User: The target is a bacterial DUF4258 domain-containing protein: MNDIVAIVKKIKNRQYEFSKHAVDQTISRDISVSEVEQAISDNAVIIEDYPNDKYGPSCLILGYTQNGRPLHIQCSYPSRWLIKIITLYQPNPELWLENRVRKSK
The starting design is an 88-residue minibinder: MKEVEEILDPDDARIVVSIFKAYEEEYGKFDSYSSGVFDPDQIDIEEFKAIAEEREGKEMANRVIIVLSFLSDHLTGEEINEFLERFE

Modelled complex:
Amino acid sequence: MNDIVAIVKKIKNRQYEFSKHAVDQTISRDISVSEVEQAISDNAVIIEDYPNDKYGPSCLILGYTQNGRPLHIQCSYPSRWLIKIITLYQPNPELWLENRVRKSK
Amino acid sequence: MKEVEEILDPDDARIVVSIFKAYEEEYGKFDSYSSGVFDPDQIDIEEFKAIAEEREGKEMANRVIIVLSFLSDHLTGEEINEFLERFE
Repeated sequence: MNDIVAIVKKIKNRQYEFSKHAVDQTISRDISVSEVEQAISDNAVIIEDYPNDKYGPSCLILGYTQNGRPLHIQCSYPSRWLIKIITLYQPNPELWLENRVRKSK
Repeated sequence: MKEVEEILDPDDARIVVSIFKAYEEEYGKFDSYSSGVFDPDQIDIEEFKAIAEEREGKEMANRVIIVLSFLSDHLTGEEINEFLERFE
């Protein structure tokens, strides 16, 4: 069972790592590690949950930086010793309703 | 490459390649090939995931991103090109 509280706790304790792809996304999209830590906070929500994927469970988190910047962060479940940040981006409002629900095409 | 082939289901690999080709068709080829080599980090990952979701559904789209991240963690750009050709 995924648990946003457990995820936030591990992020606060620096019990996470970035995939190489996610590191590159922080650079190309100008997203700092500090902004990731701000976004995955007590107000973060899991907006998509994938507990049964054959390559490991993961989820998509919506959070907001201190300056109000929305971030989507895809990460592994907190059952891993280190949470893996798989990818991240600022959601495009043309693709997402209120940063939460993908719009139909 | 052998390590990737032991972990990654070939059917999933073929789906990832098909999504990449659909992405290139819609957005044109970028200079995503540093020195002629595939670089997944130059892809607009949000649009890539959107294409994957439209074609294969939410669960597969999520998986495709996991696979892409896995490839980036384990393969050089040249090896990713080989992967793309093998599962084309």
Where do they meet?

Reply: The site spans the target's helix around His21, strands carrying Tyr50 and Gln74, and loops bearing Tyr55 and Trp96. All structures and binding outcomes here are computed, not measured. Each round mutates the baseline, the best binder so far.

User: After E47I/N62F, does predicted binding go down?

Reply: Yes, it goes down. Binder Phe62 packs more widely than Asn62 and makes a backbone hydrogen bond to target Gln74, but loses the bond to target Ser58. Ile47 gives up a faint contact with target Leu95. Either mutation could be responsible.

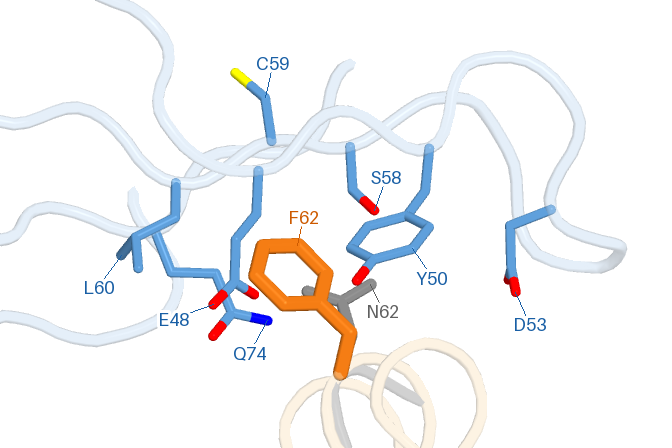
N62F near target Tyr50, Ser58 and Gln74, with the old side chain gray, the new one orange and target residues blue. The close-ups each come from a single predicted structure, whose polar contacts are dashed; the text follows the consensus of the predictions, so the two can differ.

User: Is the K49F/V67I version a better binder than the baseline?

Reply: Yes, it's predicted to be better, and becomes the baseline. Binder Lys49 pairs with target Glu48 but sits near the like-charged target Arg102. Phe49 packs against that arginine instead, plausibly easing repulsion. Ile67 keeps valine's contact with target Tyr55, and may also contribute.

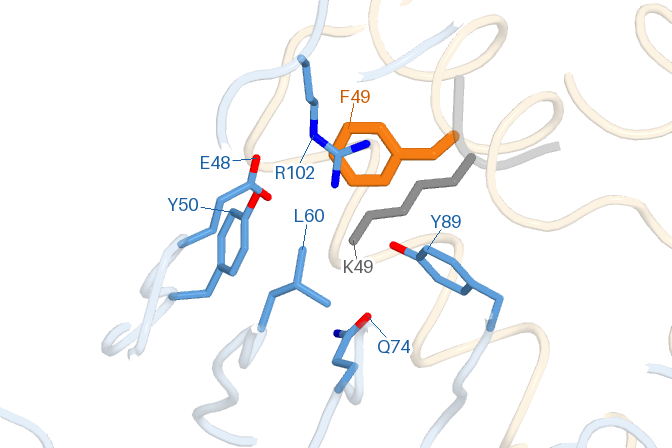
K49F near target Glu48 and Arg102.

User: Does L8E/D73E push affinity up or down?

Reply: Down, in the prediction. Binder Glu8 loses leucine's packing on target Tyr55. The longer Glu73 keeps the salt bridge to target Lys84, but drops aspartate's contact with target Ser19 and hydrogen bond to target Lys20's backbone.

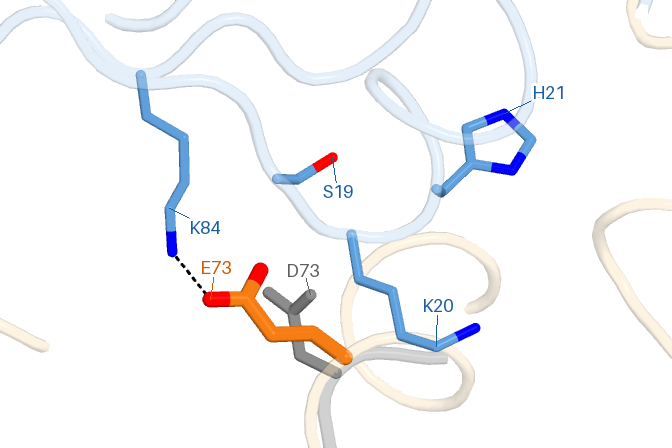
D73E near target Ser19, Lys20 and Lys84.

User: Does E47W/E59D weaken binding?

Reply: No, modelled binding stays level, so the baseline stands. Binder Trp47 rests on target Leu95 as glutamate does, while the shorter Asp59 only grazes target Tyr50, which Glu59 packs against.

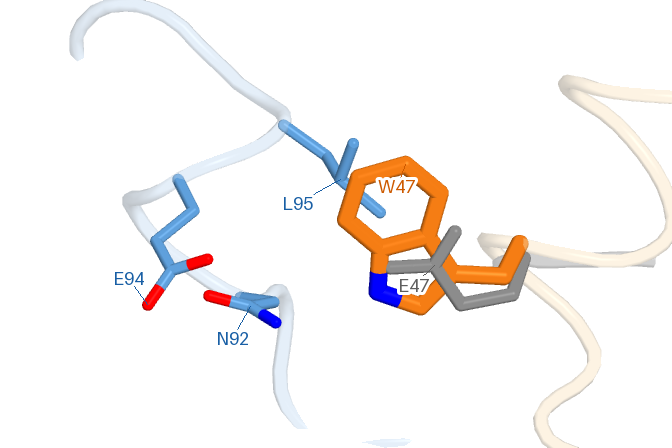
E47W near target Glu94 and Leu95.

User: Does the I7F/D41T version beat the baseline?

Reply: No, they're predicted to be on par. Binder Phe7 turns a marginal contact with target Tyr55 into packing, and Thr41 removes a negative charge beside target Asp24. Both look sensible chemically, yet bring no net gain.

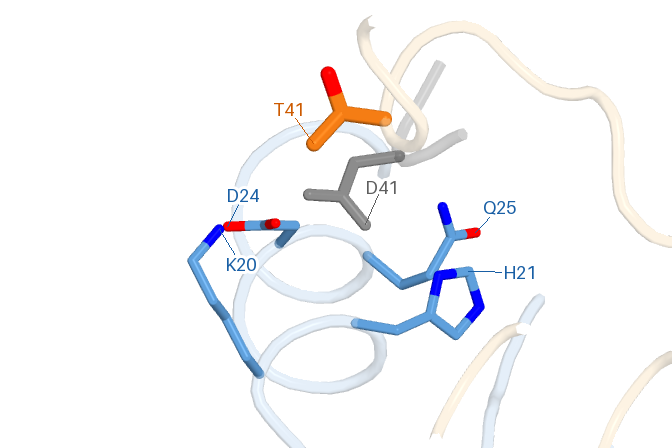
D41T near target His21 and Asp24.

User: Which way does E46M/K58R move affinity?

Reply: Far down, as modelled. Binder Met46 retains the packing but loses glutamate's hydrogen bonds to target Trp96 and the backbone of target Asn92, a plausible cost. Arg58 keeps the salt bridge to target Glu48, but brings positive charge against target Arg102.

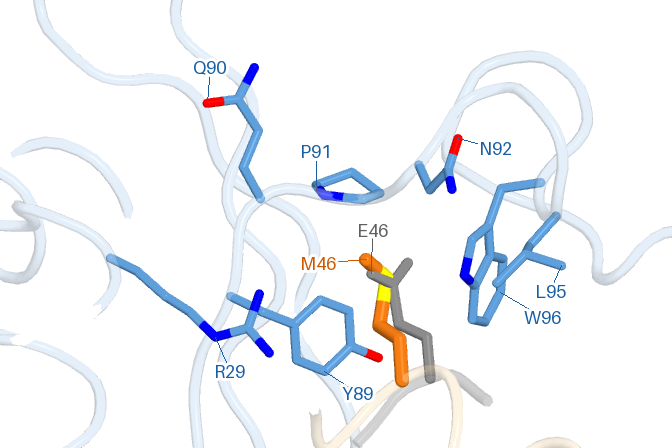
E46M near target Tyr89, Asn92 and Trp96.

User: After D12Y/I65Q, does binding drop?

Reply: Yes, predicted binding drops sharply, and no reliable pose emerges. In the baseline, binder Asp12 forms a salt bridge with target Lys54 and a hydrogen bond with target Tyr55; tyrosine lacks its charge. Ile65 only brushes the target, but a polar replacement might disturb the binder's own packing.

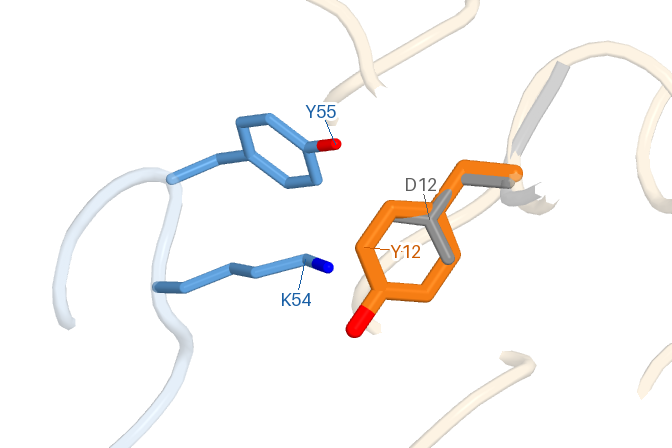
D12Y near target Lys54 and Tyr55, with the variant laid onto the baseline pose.

User: Is E54L/K58S an improvement on the baseline?

Reply: No, it's predicted to be a far poorer binder. Binder position 54 has little target contact either way, while Ser58 loses lysine's contacts with target Glu48 and Tyr50. The pose shifts, breaking binder Asp12's salt bridge and pulling binder Ile45 and Glu46 off target Tyr89.

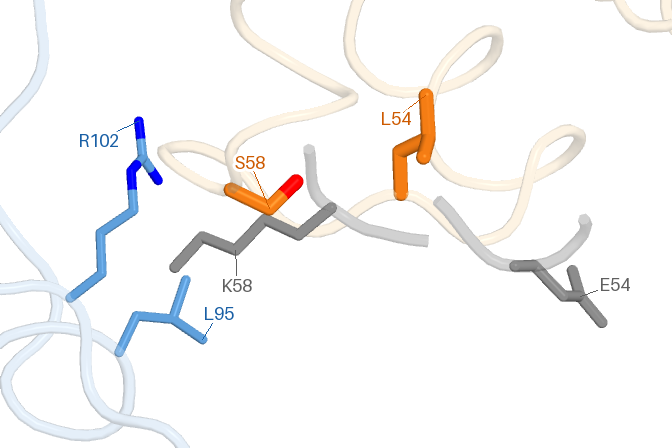
K58S and E54L, with target Leu95 and Arg102 and the old binder laid onto the new pose.

User: Does N62Y/S69V raise or lower affinity?

Reply: It lowers the expected affinity. Binder Tyr62 adds packing but loses the hydrogen bonds to target Ser58 and Gln74. Val69 trades a hydrogen bond with target Ser19 for packing on target His21 and Ile86. Nonpolar contact seems a poor substitute here, though the two effects can't be separated.

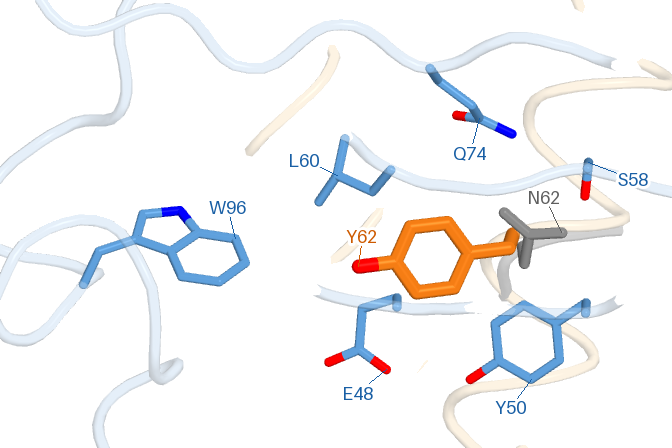
N62Y near target Tyr50, Ser58 and Gln74.

User: With K58L alone, does binding go down?

Reply: No, it stays level in the prediction. Binder Leu58 loses the salt bridge to target Glu48 and scarcely reaches target Tyr50. That bridge therefore looks dispensable, and its loss alone is unlikely to explain the E54L/K58S result.

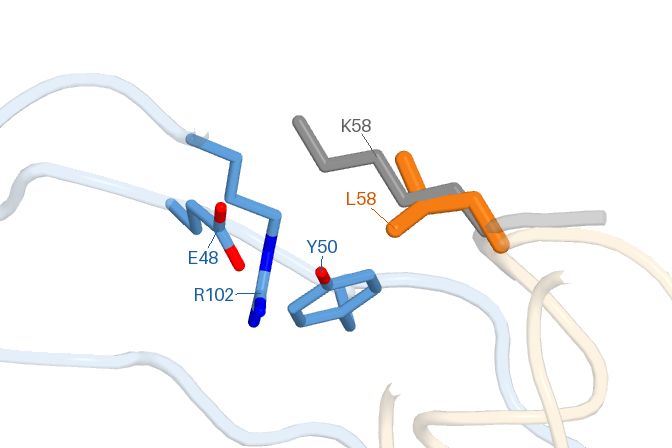
K58L near target Glu48, Tyr50 and Arg102.

User: Is the E46I/F49Y version better than the baseline?

Reply: No, it's modelled as much poorer. Binder Tyr49 adds a hydrogen bond to target Arg102, but Ile46 loses both of glutamate's hydrogen bonds and its packing on target Pro91, Asn92 and Leu95. Two large drops now share the loss of Glu46, which suggests it is an anchor.

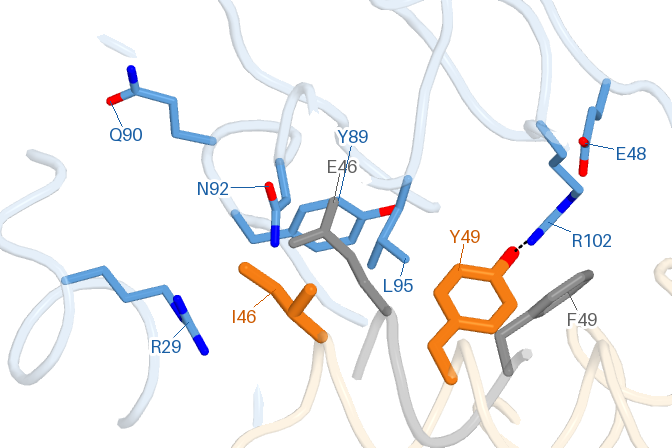
E46I and F49Y near target Tyr89, Asn92 and Arg102.

User: Does D12N/F49I send affinity up or down?

Reply: Steeply down, by prediction, with no dependable pose. Binder Asn12 resembles aspartate in size but has no charge to pair with target Lys54, and Ile49 removes the ring facing target Arg102. Both Asp12 replacements leave the pose uncertain, though each comes with another mutation.

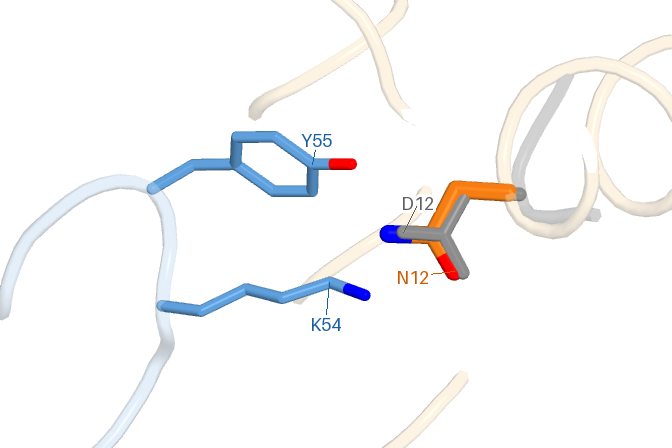
D12N near target Lys54 and Tyr55, with the variant laid onto the baseline pose.

User: After L8M, does binding fall?

Reply: No, computed binding holds steady. Binder Met8 packs on target Tyr55 as leucine does, so either hydrophobic side chain seems to serve.

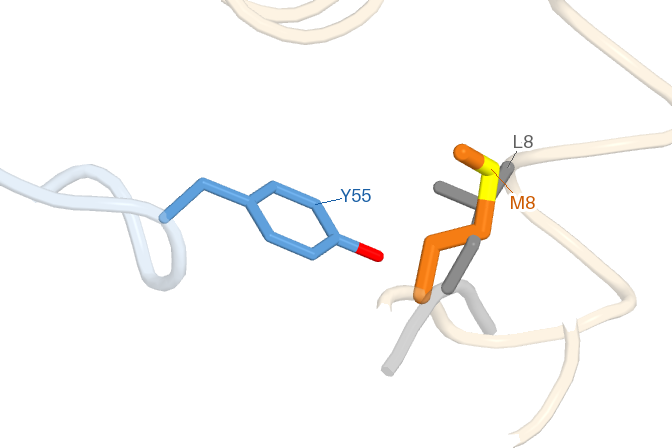
L8M beside target Tyr55.

User: Does L8N/P40L make a better binder?

Reply: No, it's predicted to match the baseline. Binder Asn8 loses contact with target Tyr55, while Leu40 packs on target His21, which proline only skims. The effects may cancel, or both may be minor.

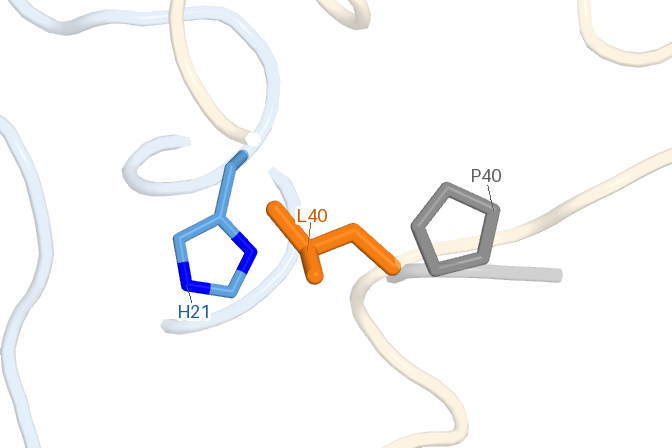
P40L beside target His21.

User: Which way does I19L push affinity?

Reply: Up, according to the prediction, and it joins the baseline. Neither isoleucine nor leucine at binder position 19, in the second helix, touches the target steadily, so contacts don't explain this. Leucine may suit the helix or its internal packing better.

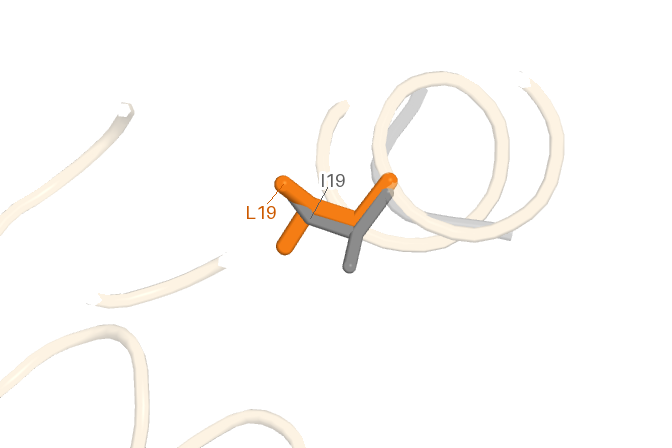
I19L, with no target residue close enough to draw.

User: After K29L/N62A, does binding go down?

Reply: Yes, predicted binding goes down. Binder position 29 makes no lasting target contact either way. Ala62 still touches target Tyr50 but loses the hydrogen bonds to target Ser58 and Gln74. Small and large replacements both accompany declines, pointing to asparagine's hydrogen bonding rather than size alone.

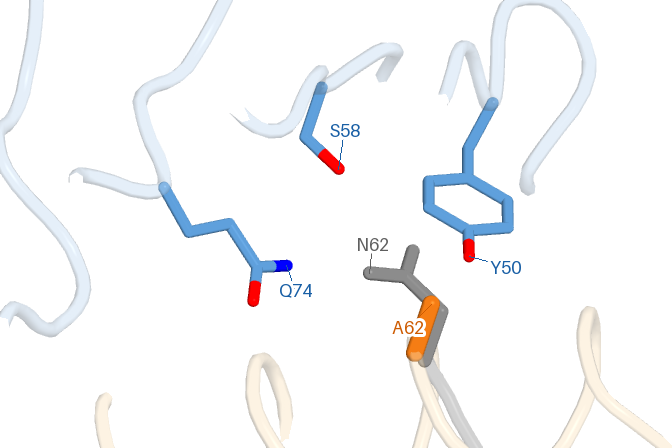
N62A near target Tyr50, Ser58 and Gln74.

User: Is the P40T version better than the baseline?

Reply: No, they're on par as modelled. Binder Thr40 gains a hydrogen bond to target His21, and binder Asp41 one to target Ser28. However, binder Asp39 now sits near the like-charged target Asp24 in place of Asp41. Extra hydrogen bonds don't guarantee a gain.

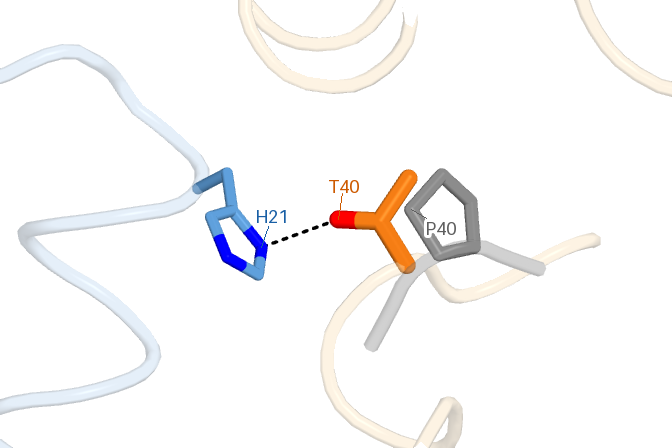
P40T beside target His21.

User: Does S35A/E47R push affinity up or down?

Reply: Up, in the prediction, making this the baseline. Binder position 35 stays clear of the target, and Arg47 only grazes target Glu94 and Leu95, where Glu47 packs on the leucine. Elsewhere, binder Val37 gains a backbone hydrogen bond to target His21, and binder Pro40 packs on target Asp24 and Gln25. The benefit may be indirect, and neither mutation can be credited alone.

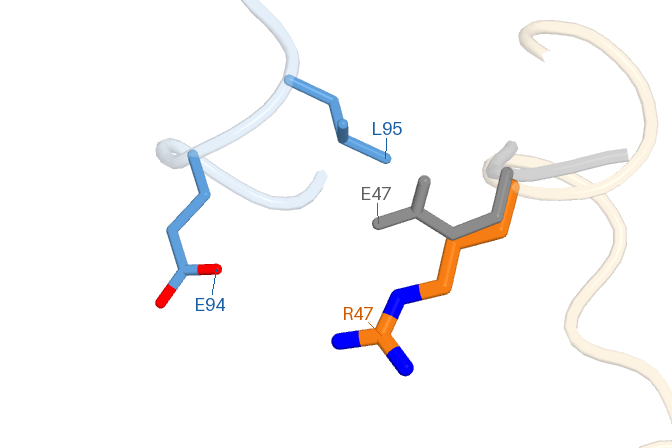
E47R near target Glu94 and Leu95.

User: Which design is best overall?

Reply: The one carrying I19L/S35A/E47R/K49F/V67I: MKEVEEILDPDDARIVVSLFKAYEEEYGKFDSYSAGVFDPDQIDIERFFAIAEEREGKEMANRVIIILSFLSDHLTGEEINEFLERFE
It is predicted to bind far better than the start, with a confidently modelled interface.

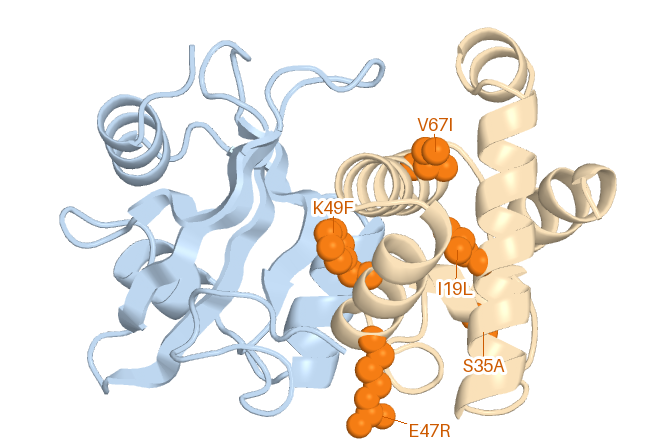
The final complex, with the target pale blue, the binder pale orange and side chains that differ from the start as orange spheres.

User: What does this target want from a binder?

Reply: The predictions favor three polar anchors on the binder: Asp12 for target Lys54 and Tyr55, Glu46 for target Asn92 and Trp96, and Asn62 for target Ser58 and Gln74. They also lean toward Ser69 by target Ser19 and a short acid, Asp73, by target Lys20 and Lys84. All of this is inferred from paired mutations.

Around those anchors, the favored binder has Phe49 against target Arg102, Ile67 against target Tyr55, and Leu19 and Ala35 away from the interface. Binder positions 8, 40 and 47 tolerate several side chains, and 58 accepts leucine. The predictions argue against neutralizing Asp12 or trading the hydrogen bonds of Glu46 and Asn62 for nonpolar packing.